Scientist: An arginine juts from a helix of our target, an alphaproteobacterial PepSY domain-containing protein, and meets a glutamate and a proline of the starting nanobody. Both chains are numbered sequentially, with no antibody scheme.

The target is: MTRILALALALALPATAFASSDDYGLTTERMTEIRTKLTAEGYEVRKIEMEDGMIEAYVLKDGQRLEIYLDAALNVVRTKVDD

The starting nanobody is: EVQLLESGGGLVQAGDSLRLSCAASGRTSHIAAMGWFRQAPGKEREFVAAILWSSGSTYYADSVKGRFTISRDNAKNTVYLQMNSLKPEDTAIYYCAAEDPNEPDDDDPDVPKLYWGQGTQVTVSS

Predicted starting complex, target first:
């Protein structure tokens, strides 16, 4: 099949189908996207990782440590103040 | 190593436009995002705008939305910041930044290294 068909199939696959040098769910390109988005929203991003199938970002804002949980579409699903 | 060279700064009047350029050279093949920060006297460096290299997606600080536009020229490894409707509050040193996600920061391995230009002064008089 053509590249066009394979590209469309890749866009339909769940987040677990990533093929990068990192883990299956979080590519370096994806981490850059997340970091840039959160930076524009006023956060200082300290770490991004996968936790229980969600993207978890450790951030600082106004001296406060926060954990932001994102789904595969990068929607914020939970924000937690970190102890 | 990546070198960033800004240009286009200057002294203008309120309401004027300026266009900043930032050319990247060196090991540029892994740069995933480029953008602009600024620092006014006595203030912390603040985010202005960024563009993701692969997708072309753009991000802006609220204070510049609708007035500033970031764009890129992939062939020249260059980003531009078109600054319209300039205000005295936009007076700052503007720094170009580039992210290489494959290179960890020297002090914090959980974040990627950012490369910085030397800055270009933008002064907006009333």
């Amino acid at each position: 099949m053509t590249r066009i068909l394979a590209l469309a199939l890749a866009l339909a696959l769940p987040a677990t189908a990533f093929a990068s040098s990192d883990d299956y769910g979080l590519t370096t390109e994806r981490m850059t996207e997340i970091r840039t988005k959160l930076t524009a929203e006023g956060y200082e991003v300290r770490k991004i990782e996968m936790e229980d199938g969600m993207i978890e970002a450790y951030v600082l804002k106004d001296g406060q440590r926060l954990e932001i949980y994102l789904d595969a579409a990068l929607n914020v699903v939970r924000t937690k103040v970190d102890d | 190593e990546v070198q960033l060279l800004e240009s286009g700064g200057g002294l203008v009047q309120a309401g004027d436009s300026l266009r900043l350029s930032c050319a990247a050279s060196g090991r540029t093949s892994h740069i995933a995002a480029m953008g602009w920060f600024r620092q006014a006297p006595g203030k912390e460096r603040e985010f202005v705008a960024a563009i993701l290299w692969s997708s072309g997606s753009t991000y802006y600080a609220d204070s510049v939305k609708g007035r500033f536009t970031i764009s890129r020229d992939n062939a020249k490894n260059t980003v531009y910041l078109q600054m319209n409707s300039l205000k005295p509050e936009d007076t700052a040193i503007y720094y170009c930044a580039a992210e290489d996600p494959n290179e960890p920061d020297d002090d914090d391995p959980d974040v990627p290294k950012l490369y910085w230009g030397q800055g270009t002064q933008v002064t907006v008089s009333s």

Colleague: That is target Arg35. The nanobody's CDR2 lies against the same helix, while CDR3 reaches across to Arg46 and Lys47 on a strand. All structures and binding outcomes here are computed, not measured. Each mutant alters the nanobody and is compared with the parent, the best design so far.

Scientist: Take p.Ala32Gly + p.Asp108Glu. Ala32 in CDR1 rests on target Thr32, and Asp108 in CDR3 forms a salt bridge with target Arg46. Tighter or looser?

Colleague: Tighter, by prediction, so this becomes the parent. The pose shifts, Gly32 only grazes Thr32, and binder Leu52 now reaches it. Glu108 keeps the bridge and also packs against Arg46, perhaps through its extra length, though neither mutation can be credited alone.

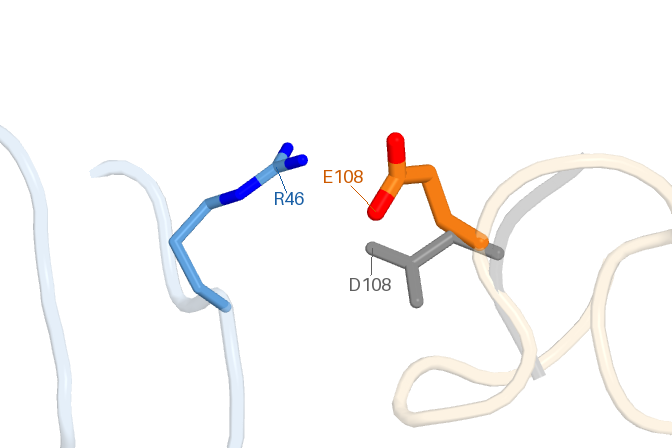
Close-up of p.Asp108Glu by Arg46, with the old side chain gray, the new one orange and target residues blue. These views use one predicted model apiece and draw its polar contacts as dashes; only those that persist from model to model count as bonds in the text.

Scientist: Say we make p.Ser54Asn + p.Tyr59Asp in CDR2. Ser54 hydrogen-bonds to target Glu29, and Tyr59 lies on target Thr36 and Lys37. Gain or loss?

Colleague: A large predicted loss, with no reliable pose. Aspartate removes a broad ring and puts negative charge near target Glu33, which may explain it.

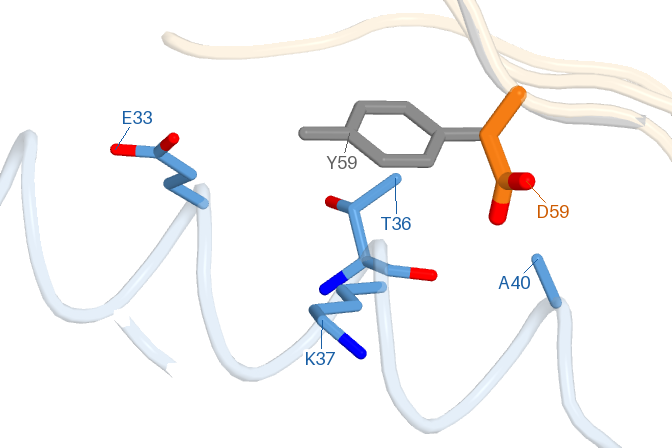
p.Tyr59Asp overlaid on the parent's pose, with target Glu33, Thr36, Lys37 and Ala40.

Scientist: What about p.Leu52Val + p.Ser57Arg, also in CDR2? Leu52 touches target Thr32, Glu33 and Thr36, while Ser57 has no lasting contact.

Colleague: Seemingly a gain in the model, and both carry forward. Val52 keeps Glu33 and Thr36, and Arg57 packs against Glu33 with a salt bridge. Binder Ser55 and Tyr59 also gain hydrogen bonds to Glu33, while Ser54 trades its bond to target Glu29 for packing. Surrounding that carboxylate with partners probably helps.

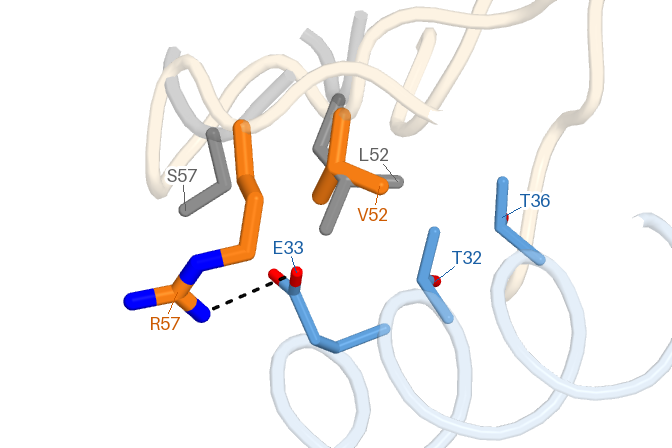
p.Leu52Val + p.Ser57Arg with target Thr32, Glu33 and Thr36.

Scientist: Does p.Ala33Tyr + p.Tyr59Trp + p.Asp110Gln improve binding? Ala33 in CDR1 grazes target Thr32 and Thr36. Tyr59 now bonds to Glu33 and covers it, Thr36, Lys37 and Ala40. Asp110 in CDR3 touches target Lys47.

Colleague: It's a predicted liability. Tyr33 packs on Thr32 and Gln110 on Lys47. Trp59 covers the same patch but loses the hydrogen bond, while binder Val52 slips off Thr36 and Arg57 stops packing on Glu33. The added bulk may unsettle CDR2.

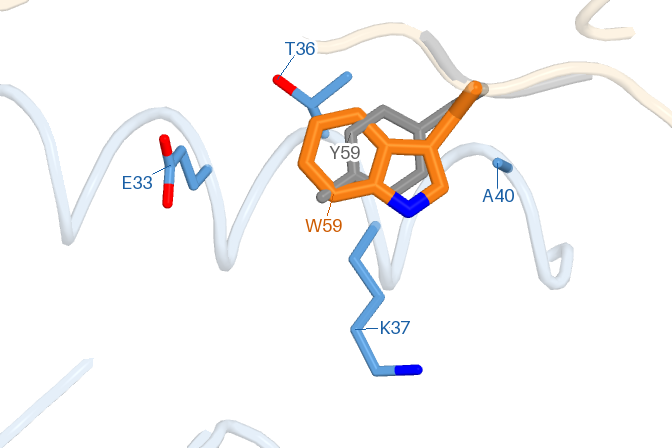
p.Tyr59Trp with target Glu33, Thr36, Lys37 and Ala40.

Scientist: Is p.Ala33Gln + p.Tyr59Gln tighter or looser? It replaces the alanine skimming those two target threonines and the tyrosine spanning the helix.

Colleague: Far looser, as computed, and no convincing complex forms. Glutamine can donate a hydrogen bond but presumably cannot replace the ring's flat surface.

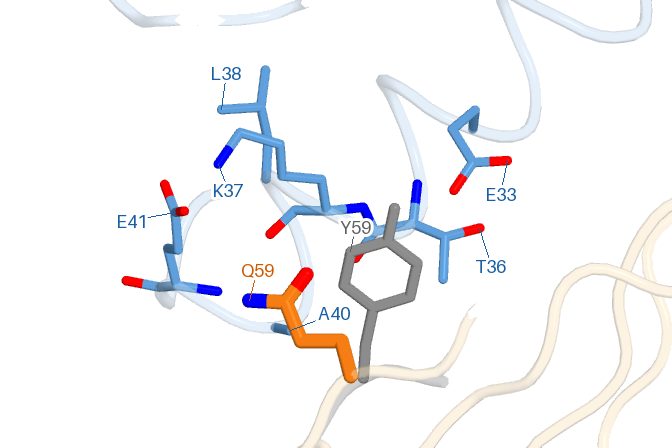
p.Tyr59Gln overlaid on the parent's pose, with target residues including Glu33, Thr36 and Lys37.

Scientist: Suppose we make p.Tyr59Pro + p.Glu108Leu, changing that helix contact and the bridge to target Arg46. Gain or loss?

Colleague: A predicted loss. Pro59 reaches only target Thr36, and Leu108 touches Arg46 without any charge to pair with it. Either lost interaction could be responsible.

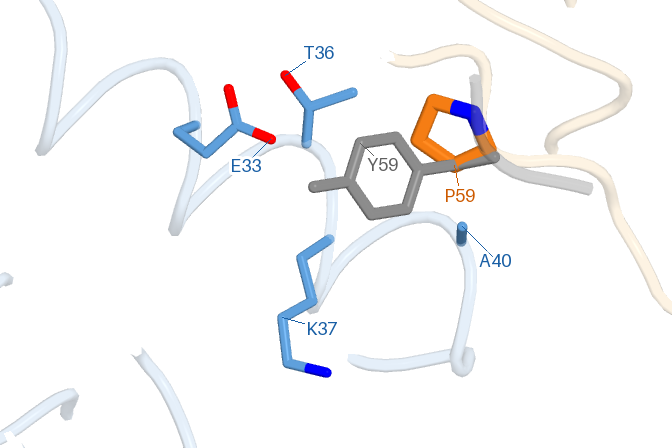
p.Tyr59Pro with target Glu33, Thr36, Lys37 and Ala40.

Scientist: How do you view p.Ser54Tyr + p.Arg57Tyr + p.Tyr59Lys? Ser54 sits against target Glu29, and the other two hold target Glu33.

Colleague: Seemingly a heavy loss, with the model unable to place the nanobody reliably. Two partners of Glu33 change together, and Lys59 might be repelled by target Lys37.

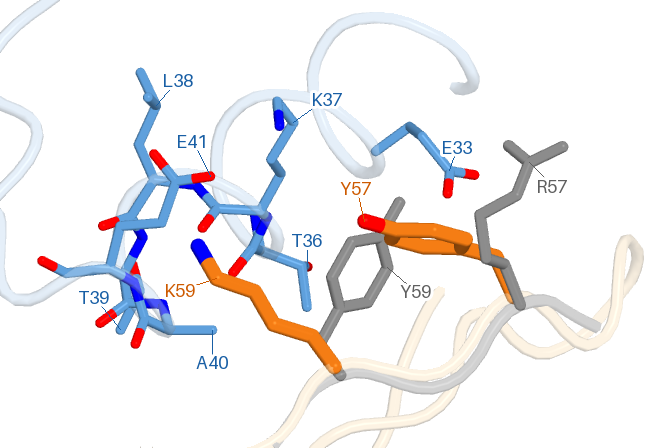
p.Tyr59Lys + p.Arg57Tyr overlaid on the parent's pose, with target residues including Glu33, Thr36 and Lys37.

Scientist: Is p.Val52Tyr + p.Asp110Thr an improvement or a liability? Val52 nestles against target Glu33 and Thr36, and Asp110 against Lys47.

Colleague: A serious liability, by prediction, leaving no trustworthy pose. Tyrosine may be too large to sit so close to the helix.

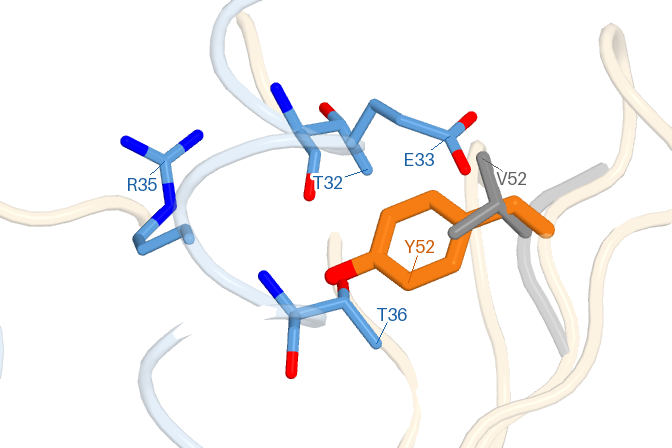
p.Val52Tyr overlaid on the parent's pose, with target Thr32, Glu33, Arg35 and Thr36.

Scientist: In p.Gly32Glu + p.Pro112Tyr, the glycine hardly meets target Thr32, and the CDR3 proline leans on target Arg35. Tighter or looser?

Colleague: Much looser is the prediction, and the docking is uncertain. Both add bulk, and losing proline may also relax the loop's shape.

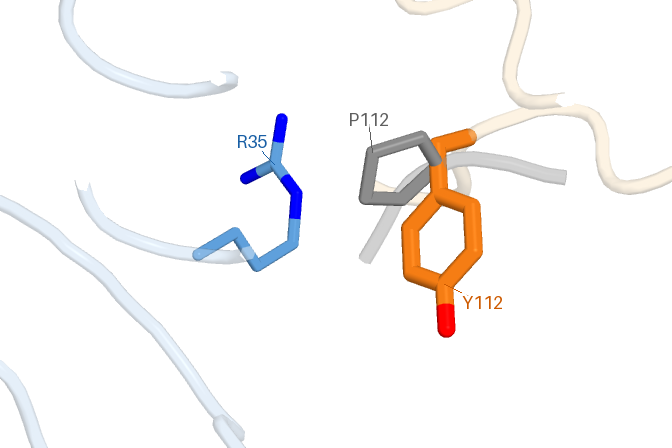
p.Pro112Tyr overlaid on the parent's pose, with target Arg35.

Scientist: Say we try p.Val52Thr + p.Pro112Leu, at the valine on target Glu33 and Thr36 and the proline on Arg35. Gain or loss?

Colleague: A large computed loss, without a dependable pose. Threonine is nearly valine's shape, so I suspect its polarity or the missing proline.

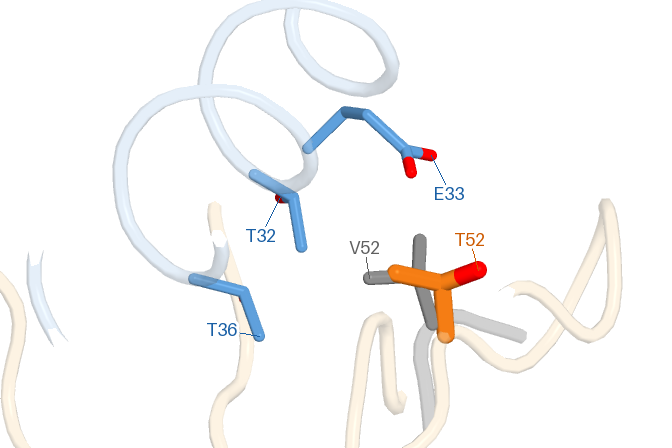
p.Val52Thr overlaid on the parent's pose, with target Thr32, Glu33 and Thr36.

Scientist: And p.Arg57Asn + p.Glu99Asp + p.Pro101Leu? Arg57 pairs with target Glu33. In CDR3, Glu99 hydrogen-bonds to target Thr32 and bridges to Arg35, while Pro101 touches Thr28.

Colleague: Seemingly a wash in the model, so the parent stays. Asn57 hydrogen-bonds to Glu33 and Leu101 keeps Thr28, but the shorter Asp99 scarcely reaches its partners, and binder Tyr59 leaves target Ala40. Binder Val111 gains packing on target Arg35 and Val45, possibly compensating.

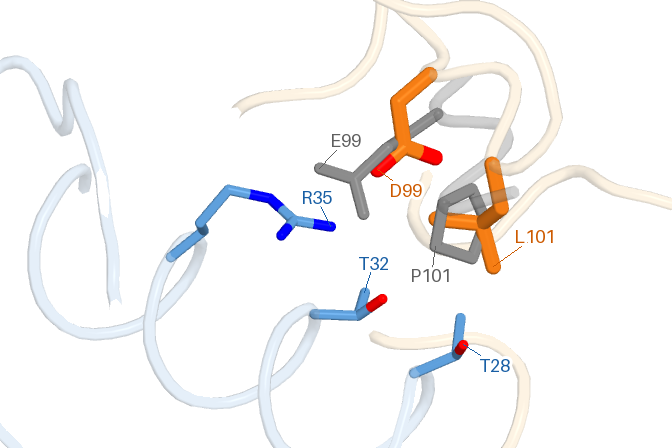
p.Pro101Leu + p.Glu99Asp with target Thr28, Thr32 and Arg35.

Scientist: Does p.Val52Arg + p.Glu99Gln + p.Asp110Leu help or hurt? Val52 contacts target Glu33 and Thr36, Glu99 holds Thr32 and Arg35, and Asp110 meets Lys47.

Colleague: It's predicted to hurt badly, with no credible arrangement. Arginine may crowd the helix, and two acids facing positive target residues disappear.

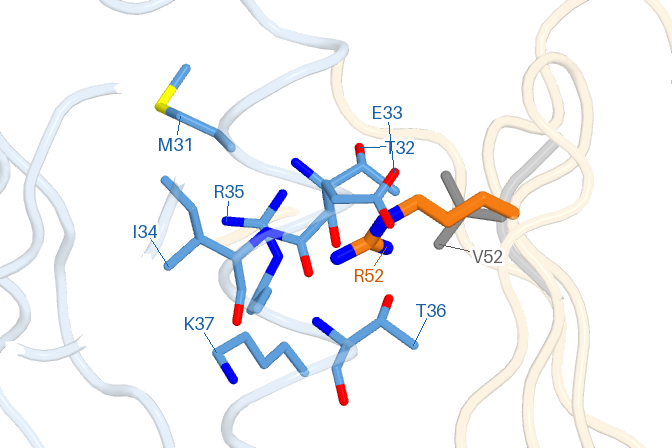
p.Val52Arg overlaid on the parent's pose, with target residues including Thr32, Glu33 and Thr36.

Scientist: Those two CDR3 acids on target Arg46 and Lys47 both change in p.Glu108Asp + p.Asp110Arg. Tighter or looser?

Colleague: Neither; predicted affinity about matches the parent, which stays. The pose shifts, Asp108 keeps the bridge, and Arg110 lands near the like-charged Arg46. The contacts don't explain why that costs so little.

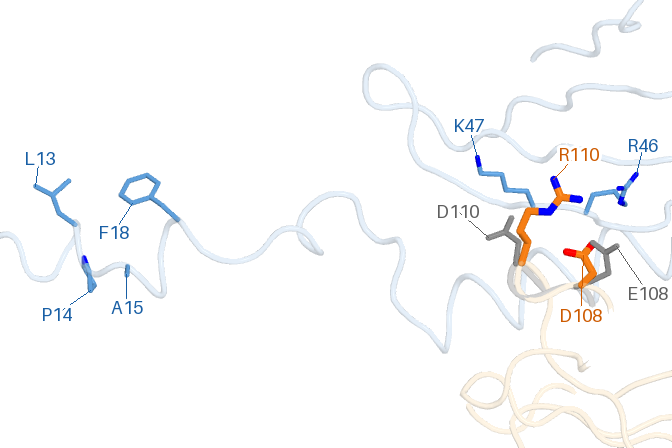
p.Asp110Arg + p.Glu108Asp with target residues including Arg46 and Lys47.

Scientist: Suppose we make p.Ala33Gly + p.Tyr59Phe + p.Asp110His. Ala33 brushes target Thr32 and Thr36, Tyr59 bonds to Glu33 while covering the helix, and Asp110 touches Lys47. Gain or loss?

Colleague: A modelled loss. In a shifted pose, Gly33 grazes only Thr32 and His110 keeps Lys47. Phe59 loses target Ala40 and the Glu33 hydrogen bond, and binder Ser55 loses its bond too. That suggests the tyrosine hydroxyl matters, without isolating it.

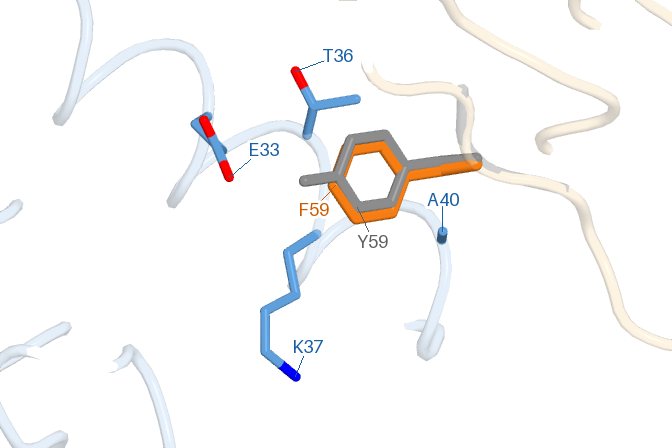
p.Tyr59Phe, with the parent overlaid on the new pose, beside target Glu33, Thr36, Lys37 and Ala40.

Scientist: What of p.Val52Asn + p.Asp110Phe, replacing the valine against target Glu33 and Thr36 and the aspartate against Lys47?

Colleague: Seemingly a large loss, as modelled. Asn52 hydrogen-bonds to Glu33 but gives up Thr36, while Phe110 packs on Lys47. An extra polar bond may be poor payment for nonpolar packing at position 52.

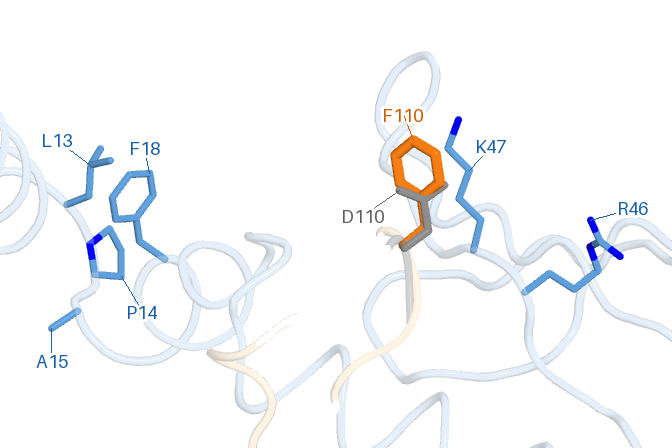
p.Asp110Phe with target residues including Phe18, Arg46 and Lys47.

Scientist: Is p.Ala50Pro + p.Asn102Phe an improvement or a liability? Ala50 in CDR2 just skims target Thr36, as Asn102 in CDR3 does Thr28.

Colleague: A major predicted liability. Both new residues pack against those threonines, but the pose moves and framework Phe37 loses target Thr39. Proline may distort the nanobody's backbone there.

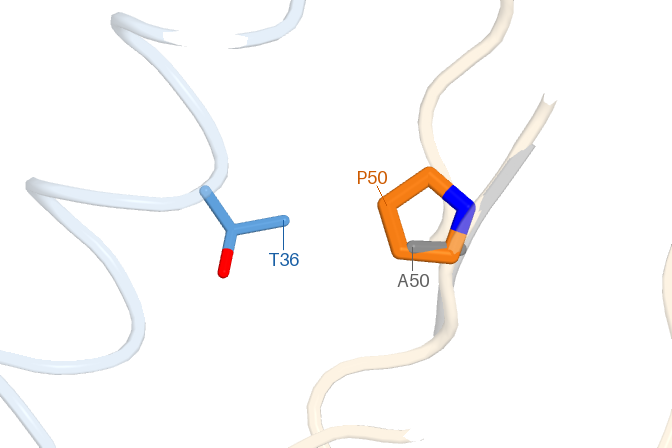
p.Ala50Pro, with the parent overlaid on the new pose, beside target Thr36.

Scientist: Is p.Ala50His + p.Val52Asp + p.Pro101Arg tighter or looser? Ala50 is near target Thr36, Val52 on Glu33 and Thr36, and Pro101 on Thr28.

Colleague: Far looser by prediction, with no settled pose. Asp52 would put an acid against Glu33, a plausible cause among the three.

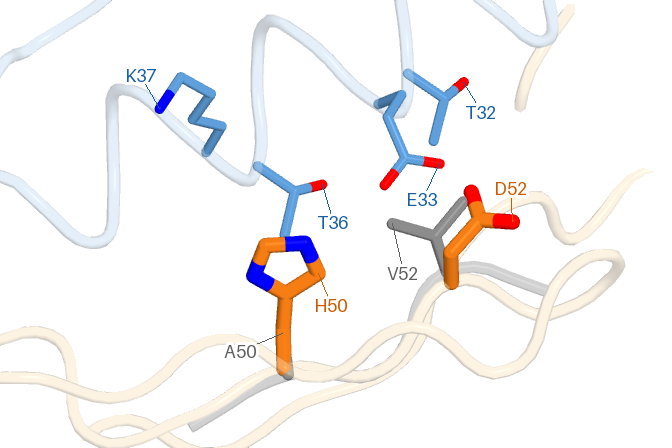
p.Val52Asp + p.Ala50His overlaid on the parent's pose, with target Thr32, Glu33, Thr36 and Lys37.

Scientist: Say we make p.Gly32Asn + p.Tyr59Lys + p.Glu108Asp. Gly32 grazes target Thr32, Tyr59 spans Glu33 to Ala40, and Glu108 pairs with Arg46. Gain or loss?

Colleague: A steep predicted loss, and the placement is unreliable. Asp108 is tolerated in another mutant, so suspicion falls on the lost ring or crowding at binder position 32.

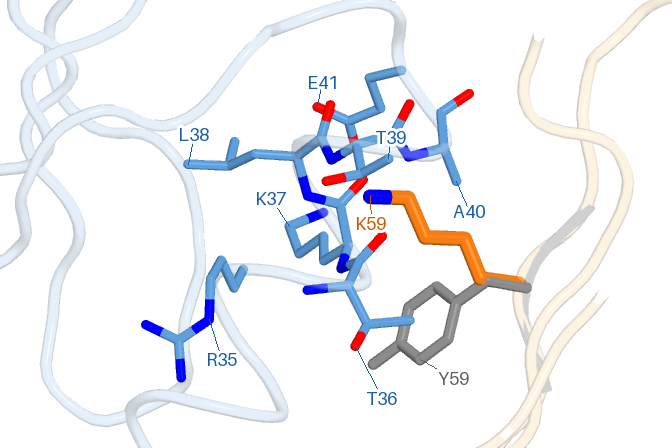
p.Tyr59Lys overlaid on the parent's pose, with target residues including Thr36, Lys37 and Ala40.

Scientist: How about p.Ala33Met + p.Asn102Leu + p.Glu103Arg? Ala33 brushes target Thr32 and Thr36, Asn102 brushes Thr28, and Glu103 in CDR3 has no consistent partner.

Colleague: Seemingly a gain in the model, making this the parent. Met33 and Leu102 still only graze the target, and Arg103 finds no steady contact. Binder Val52 and Glu99 gain packing on Thr32, so the benefit may be indirect; the mutated residues' own contacts don't explain it.

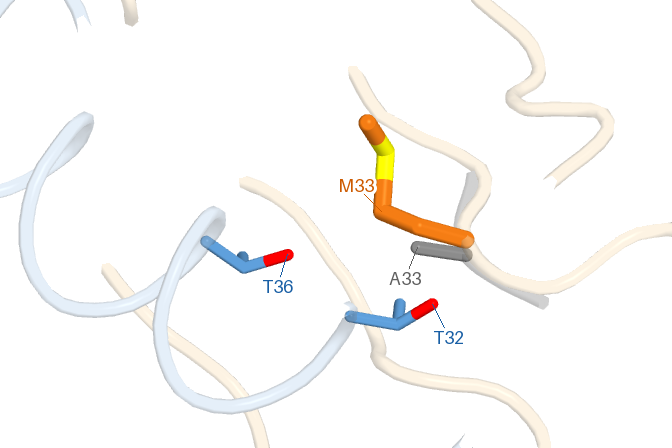
p.Ala33Met with target Thr32 and Thr36.

Scientist: Which design is best overall?

Colleague: That one, combining p.Ala32Gly + p.Ala33Met + p.Leu52Val + p.Ser57Arg + p.Asn102Leu + p.Glu103Arg + p.Asp108Glu. It is predicted to bind far better than the start, with a confidently modelled interface.

Its sequence is: EVQLLESGGGLVQAGDSLRLSCAASGRTSHIGMMGWFRQAPGKEREFVAAIVWSSGRTYYADSVKGRFTISRDNAKNTVYLQMNSLKPEDTAIYYCAAEDPLRPDDDEPDVPKLYWGQGTQVTVSS

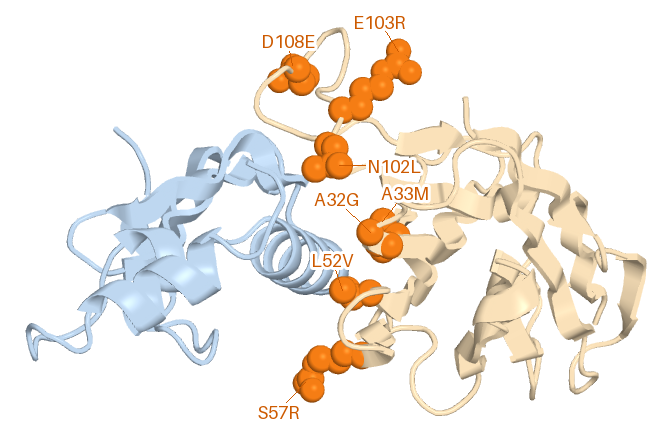
The final complex, with the target pale blue, the nanobody pale orange and side chains differing from the start as orange spheres.

Scientist: So what does this target want from a binder?

Colleague: The predictions favor close cover of its helix and hydrogen-bond donors around its Glu33. Binder Tyr59 supplies both, and Ser55 adds a bond. Position 52 suits a compact nonpolar residue such as valine. Position 57 takes arginine or apparently asparagine, and the final Arg57 packs on Glu33 without its earlier salt bridge. Framework Phe37 and Phe47 cover target Thr39, with Phe47 also on Ala40.

In CDR3, they favor acids at 99 and 108 facing target Arg35 and Arg46, though the bridge from 99 seems dispensable in one mutant, and Pro112 against Arg35. Position 110 looks less particular about charge. They disfavor replacing Tyr59 or Pro112, bulky or polar residues at 52, and larger side chains at 32 and 50. Every mutant combines mutations, so these preferences remain inferences.